# Side-chain swaps in a minibinder for a sulfur carrier protein

The target is the molybdopterin synthase sulfur carrier subunit from Planctomycetales.

Target sequence: MNVEVKLFAVAKQLSGTESISVELPADATVEELREAISEQHAELRDITARAMIAINAEYVNNKASVPADSEIALIPPVSGG

Starting 86-residue binder: SPDFSWVESLMNGSPEDQKRYLPLFVEQIEAFKAARDRDSVLMMIRIGLVSKSFSPENKAAARAGLEKIFGREELERLIREARALR

Co-folded model of the target and the binder:
Amino acid sequence: MNVEVKLFAVAKQLSGTESISVELPADATVEELREAISEQHAELRDITARAMIAINAEYVNNKASVPADSEIALIPPVSGG
Amino acid sequence: SPDFSWVESLMNGSPEDQKRYLPLFVEQIEAFKAARDRDSVLMMIRIGLVSKSFSPENKAAARAGLEKIFGREELERLIREARALR
């Protein structure tokens, strides 16, 4: 399945776009989403592990499943301001 | 990479973890404000104040911290905008 991930903060700057498309297997976890982002969008690899992920405006742990029609946000923290 | 380990703990979602790391959550919103990153401010406000992520007590504490940063009038406007996000 393909999911759209909206990018925030430095992720938007590194990617040069407001969102990315990520290919996932069915029933993928948030951890697998982080791995897929890192593999398919190498410019985001260094920030993805510690970025907040929100699904439908709820932050989620790495073991949560990613629903196919989710609103997904990747929000890395500001480093140093 | 220890600087952001609190994000994983916050993402586990317990009221106790929320309370422990709430100051860092508010600090990140203040940092996004200082960076003029309004989209990130709005998304973080949606997560912290609009969604079901935080307990009612932790929402009240986050709101109080954010009122000191933005003032009441601007925070109410930000909350309205965050509620309207898609």

The site includes the target's strand residues Met52, Ala54 and Ile75, loops bearing Phe8, Ala57 to Asn61 and Pro76 to Gly80, and helical Lys12 and Arg50. All structures and outcomes here are computed, and none has been measured. Each trial alters the working design, meaning the best so far, and is compared with it.

## Trial 1: Lys52Arg

Q: Does Lys52Arg, in a binder loop, strengthen the hold on the target?

A: Yes, predicted binding strengthens, and the swap is kept. Both residues hydrogen-bond through their backbone to target Glu58, while binder Leu10 and Met11 lose contacts with target Tyr59 and Val60, respectively. These contacts don't explain the gain.

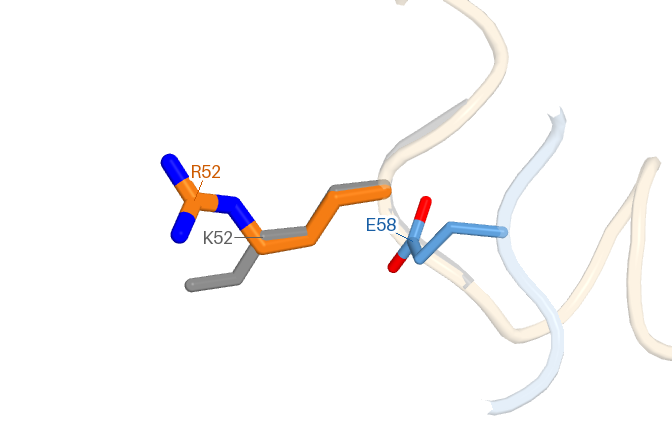
Lys52Arg beside target Glu58, with the old side chain gray, the new one orange and target residues blue. Each close-up shows one of several predicted models, with close polar atoms joined by dashes; the text counts only contacts that most of the models share.

## Trial 2: Phe4Leu and Met43Leu

Q: Claim: the Phe4Leu, Met43Leu variant is a better binder. Agree or disagree?

A: Disagree; it is predicted to bind worse. Binder loop residue 4 loses target Met52, Pro77 and a backbone hydrogen bond to Arg50, touching only Arg50 and Ala51. In helix 3, Leu43 keeps target Phe8 and Ile75 and adds Ala57. Losing the broad ring may be the cost, though neither swap is tested alone.

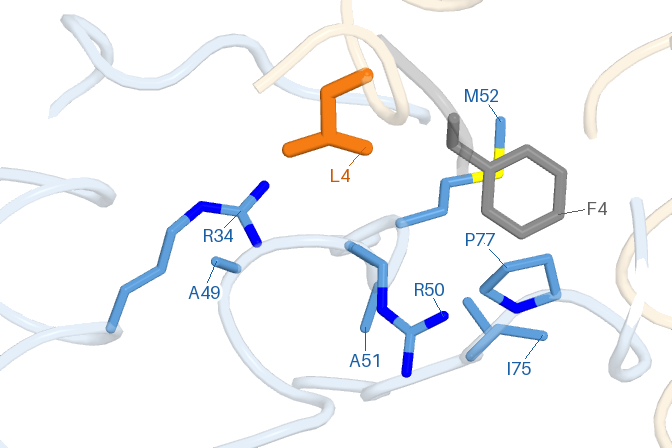
Phe4Leu near target Arg50, Ala51, Met52 and Pro77.

## Trial 3: Glu8Trp

Q: How would Glu8Trp, in binder helix 1, change the interaction?

A: It would greatly weaken predicted binding. Glutamate grazes target Tyr59 and Asn61; tryptophan only brushes Asn62. Although binder Leu10, Met11 and Ile47 gain contacts, the bulky ring seems poorly suited to this polar edge.

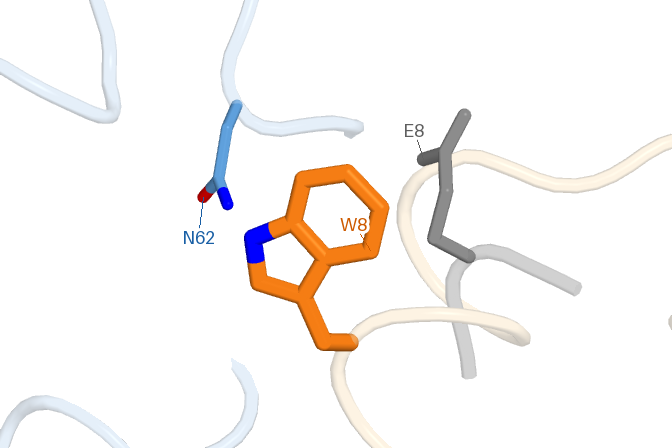
Glu8Trp near target Asn62, with the old binder laid onto the new pose.

## Trial 4: Phe32His and Ile47Val

Q: Do Phe32His and Ile47Val favour binding or disfavour it?

A: They disfavour it in the model. In binder helix 2, residue 32 keeps target Val78 but loses Ala9 and Ile75. In helix 3, residue 47 trades target Met52 and Ala54 for Ala57 and Tyr59. Despite new contacts from binder Phe25 and Met43, a more polar ring and a shorter chain may cover this hydrophobic surface less well.

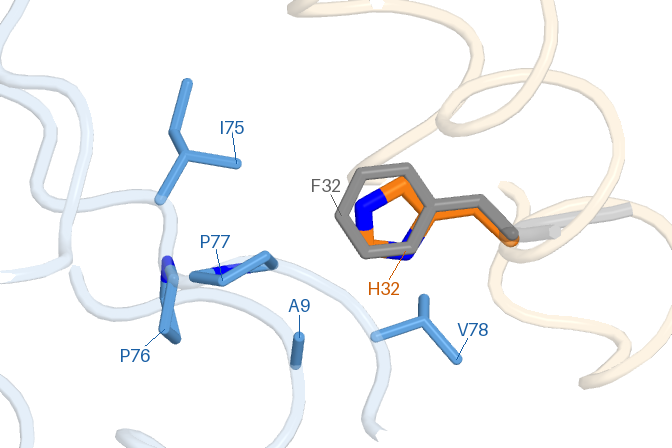
Phe32His near target Ala9, Ile75 and Val78.

## Trial 5: Val7Phe and Ser40Asn

Q: Do Val7Phe and Ser40Asn tighten the binder's grip?

A: No, predicted binding gets much weaker, and no reliable pose emerges. Binder Val7, in helix 1, lies against target Met52 and Tyr59; Ser40, in helix 3, hydrogen-bonds to the target's Ala9 backbone. Either larger replacement could crowd its site.

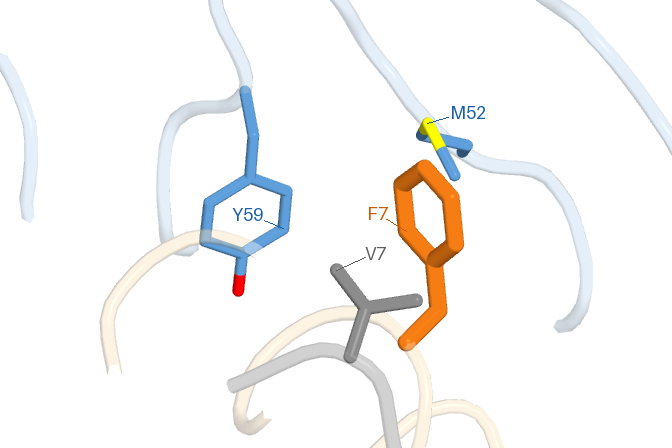
Val7Phe near target Met52 and Tyr59, with the variant laid onto the earlier pose.

## Trial 6: Asp3Tyr

Q: Claim: Asp3Tyr, in the binder's opening loop, makes a better binder. Agree or disagree?

A: Disagree; it is expected to bind far worse. Aspartate rests against target Arg50, whereas tyrosine meets Pro77, and binder Gln28 picks up target Val78. Removing a negative charge beside arginine may hurt, although no salt bridge is modelled.

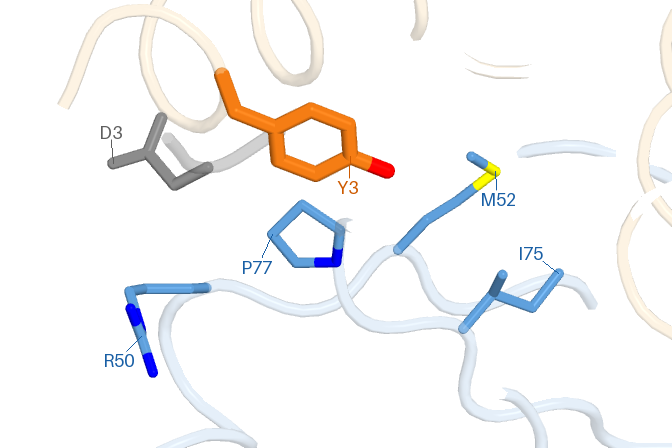
Asp3Tyr near target Arg50 and Pro77.

## Trial 7: Pro2Ile

Q: What would Pro2Ile, in the same loop, do to the interaction?

A: It would sharply weaken it, the model suggests. Proline sits against target Pro77, while isoleucine merely skims Gly80. Binder Gln28 again gains target Val78. Proline's rigid ring may help hold the loop in place.

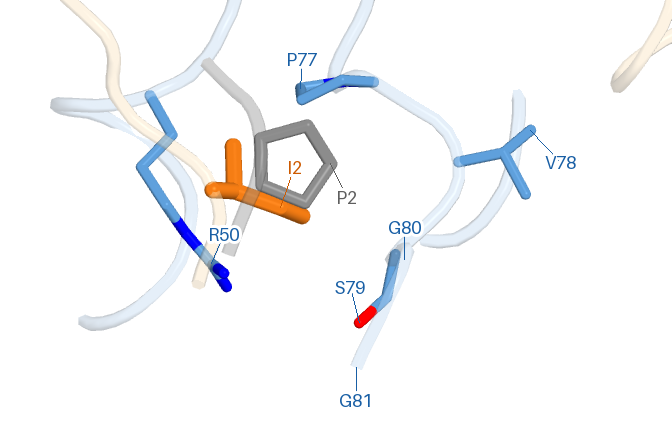
Pro2Ile near target Pro77 and Gly80.

## Trial 8: Ser1Tyr and Arg46Phe

Q: Is binding favoured or disfavoured by Ser1Tyr with Arg46Phe?

A: Strongly disfavoured, by prediction. The binder's terminal serine grazes target Arg50; tyrosine finds no lasting partner. Residue 46, in helix 3, touches target Ala57 either way. Binder Arg86 gains Ala57 and a salt bridge to target Glu71, so the contacts leave the drop largely unexplained.

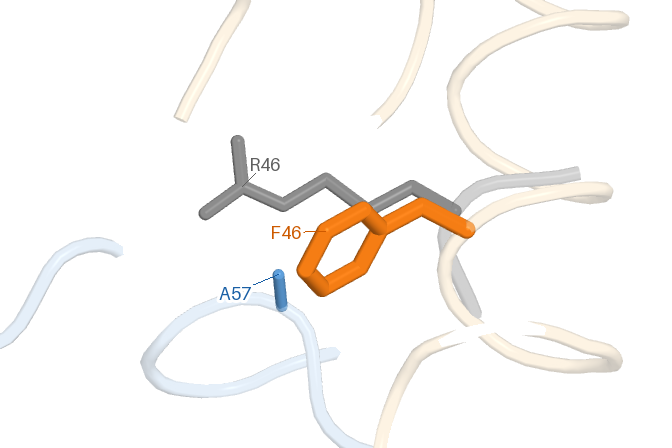
Arg46Phe beside target Ala57.

## Trial 9: Asn12Leu and Ile47Leu

Q: Do Asn12Leu and Ile47Leu strengthen the hold on the target?

A: Yes, modelled binding strengthens, and both carry forward. In binder helix 1, Asn12 has no stable contact, but leucine reaches target Tyr59 and Asn61. Leu47 retains target Met52 and Ala54 and adds Glu58. Binder Glu8 gains a hydrogen bond to target Asn61, while Phe32 loses target Ala9 and Ile75. Extra nonpolar coverage plausibly helps, but the credit cannot be divided.

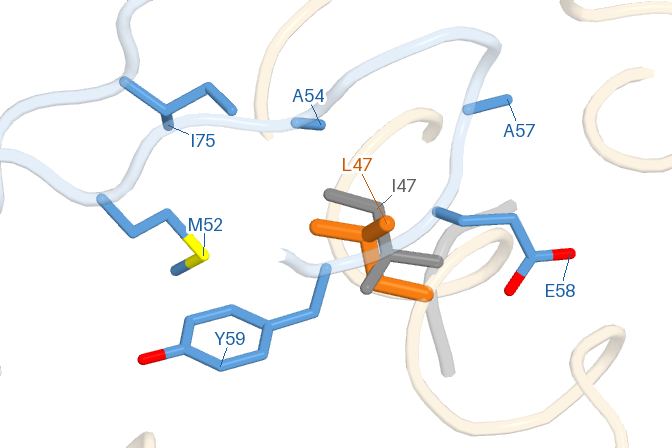
Ile47Leu near target Met52, Ala54 and Glu58.

## Trial 10: Glu8Asp

Q: Claim: the Glu8Asp variant binds better. Agree or disagree?

A: Disagree; it is predicted to be about equal, so Glu8 stays. Both acids lie against target Tyr59, and the hydrogen bond moves from Asn61 to Tyr59. Binder Phe32 regains target Ala9. Either acid apparently finds a polar partner here.

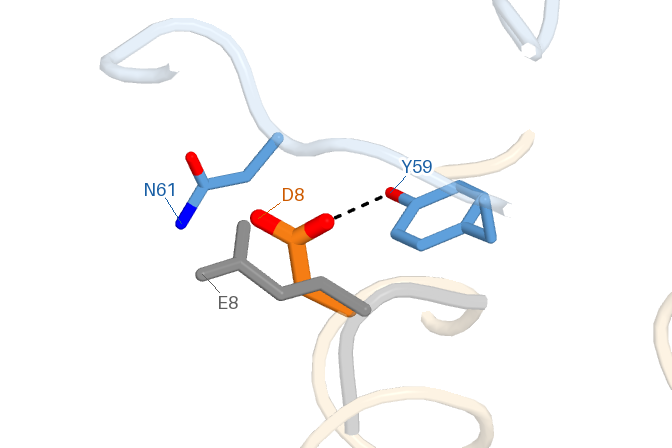
Glu8Asp beside target Tyr59 and Asn61.

## Trial 11: Glu8Ala and Phe32Ile

Q: How would Glu8Ala with Phe32Ile change the interaction?

A: Predicted binding would weaken greatly, leaving the pose uncertain. Alanine cannot make binder Glu8's hydrogen bond to target Asn61, and isoleucine lacks the flat ring that Phe32 sets against target Pro77 and Val78. Either loss could matter.

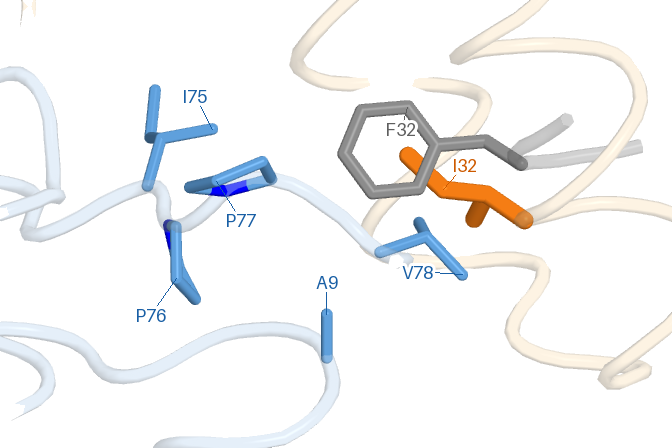
Phe32Ile near target Pro77 and Val78.

## Trial 12: Phe4His and Leu47Tyr

Q: Do Phe4His and Leu47Tyr favour binding or disfavour it?

A: They heavily disfavour computed binding, and the binder has no dependable placement. Its Phe4 covers target Ala51, Met52, Pro76 and Pro77, a nonpolar patch that histidine may suit poorly. Tyrosine may also be too large where Leu47 meets target Met52, Ala54 and Glu58.

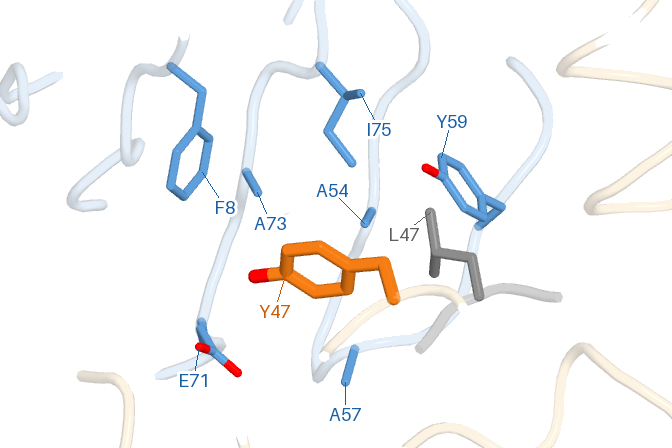
Leu47Tyr near target Ala54, Ala57, Tyr59 and Ile75.

## Trial 13: Met11Phe

Q: Does Met11Phe, in binder helix 1, firm up the grip?

A: Yes, predicted binding strengthens, and Phe11 joins the working design. Both side chains touch target Tyr59, and binder Leu47 adds target Ala57. A rigid aromatic ring may fit against tyrosine better than flexible methionine does.

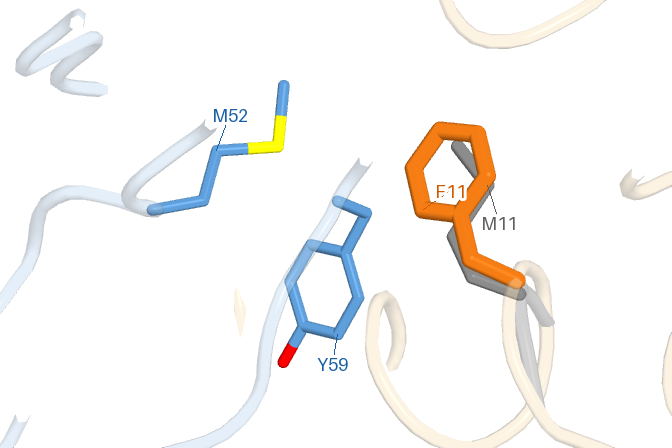
Met11Phe beside target Met52 and Tyr59.

## Trial 14: Arg52Lys

Q: Claim: Arg52Lys makes a better binder. Agree or disagree?

A: Disagree; modelled binding is about equal, and Arg52 remains. Neither residue in this binder loop now contacts the target consistently, so arginine's earlier advantage may depend on its surroundings.

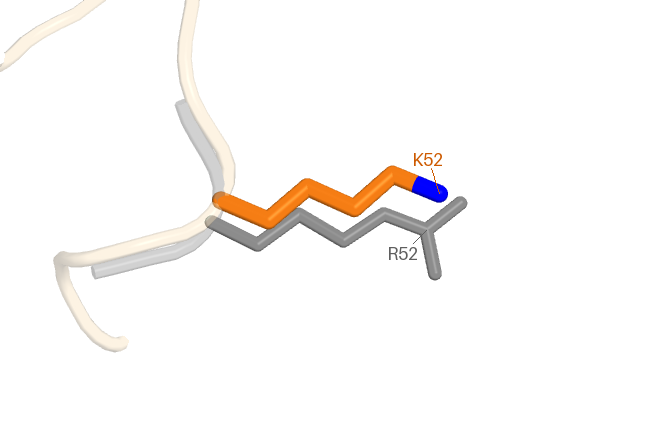
Arg52Lys, with no target residue close enough to draw.

## Trial 15: Arg52Lys and Arg72Lys

Q: How would Arg52Lys with Arg72Lys, in binder helix 5, affect the interaction?

A: They likely wouldn't change predicted binding, and neither is kept. Both preserve positive charge, and neither position holds a target contact before or after.

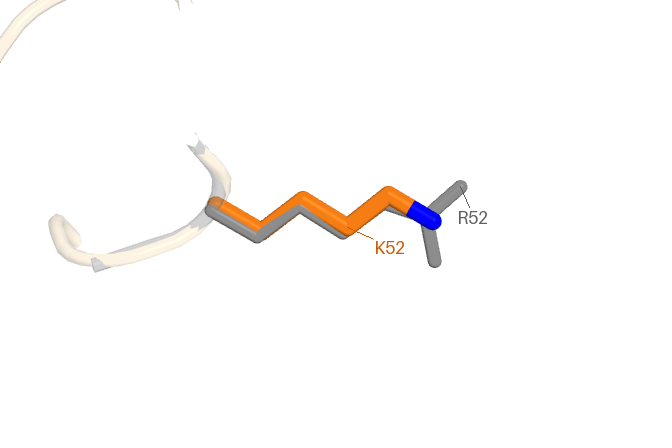
Arg52Lys, again with no target residue near enough to show.

## Trial 16: Met44Val and Ser51Arg

Q: Do Met44Val and Ser51Arg favour or disfavour binding?

A: They strongly disfavour it in the prediction. In binder helix 3, Met44 presses against target Met52, while valine only grazes Met52 and Ile75. Binder loop residue 51 goes from brushing target Ala57 to lying against Ala57 and Glu58. Valine's shorter reach may be costly, though arginine could contribute.

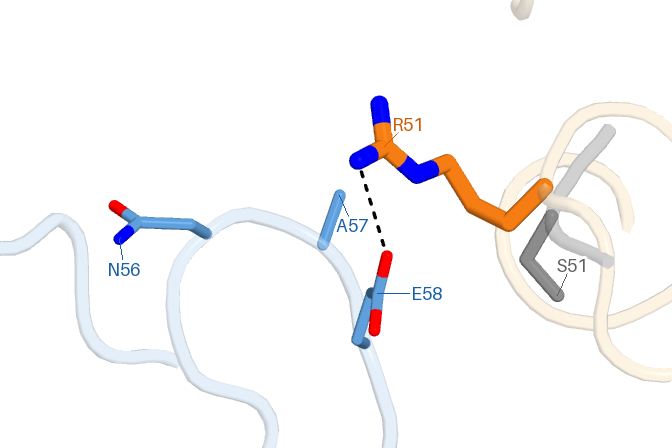
Ser51Arg near target Asn56, Ala57 and Glu58.

## The final design

The best design, from trial 13, carries Met11Phe, Asn12Leu, Ile47Leu and Lys52Arg. It is predicted to bind far better than the start, with a confidently modelled interface.

Final sequence: SPDFSWVESLFLGSPEDQKRYLPLFVEQIEAFKAARDRDSVLMMIRLGLVSRSFSPENKAAARAGLEKIFGREELERLIREARALR

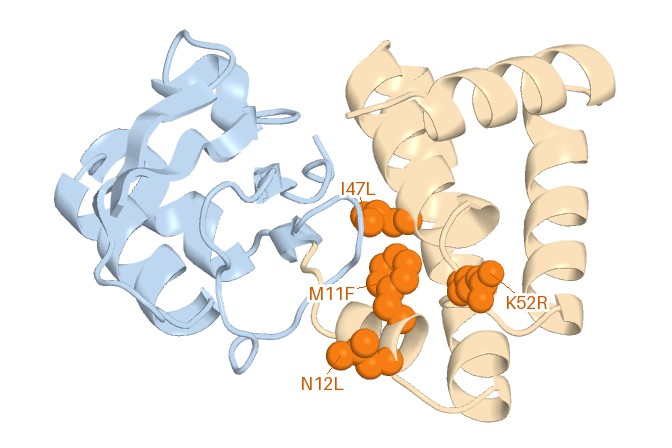
The final complex, target pale blue and binder pale orange, with side chains that differ from the start as orange spheres.

## What this target wants

The predictions favour hydrophobic coverage of target Met52 by binder Phe4, Val7, Met44 and Leu47, and of target Tyr59 by Val7, Phe11 and Leu12. Binder Phe32 covers target Ala9 and Val78, while Met43 meets target Phe8 and Ile75. At the edges, the models favour proline at binder position 2, aspartate at 3 and either acid at 8. Binder Asp39 keeps a salt bridge with target Lys12, though it is never varied.

The clearest swaps to avoid are Pro2Ile, Asp3Tyr and Glu8Trp. Paired trials also caution, less directly, against replacing the phenylalanines at binder positions 4 and 32, shortening 44, or putting aromatic rings at 7 and 47.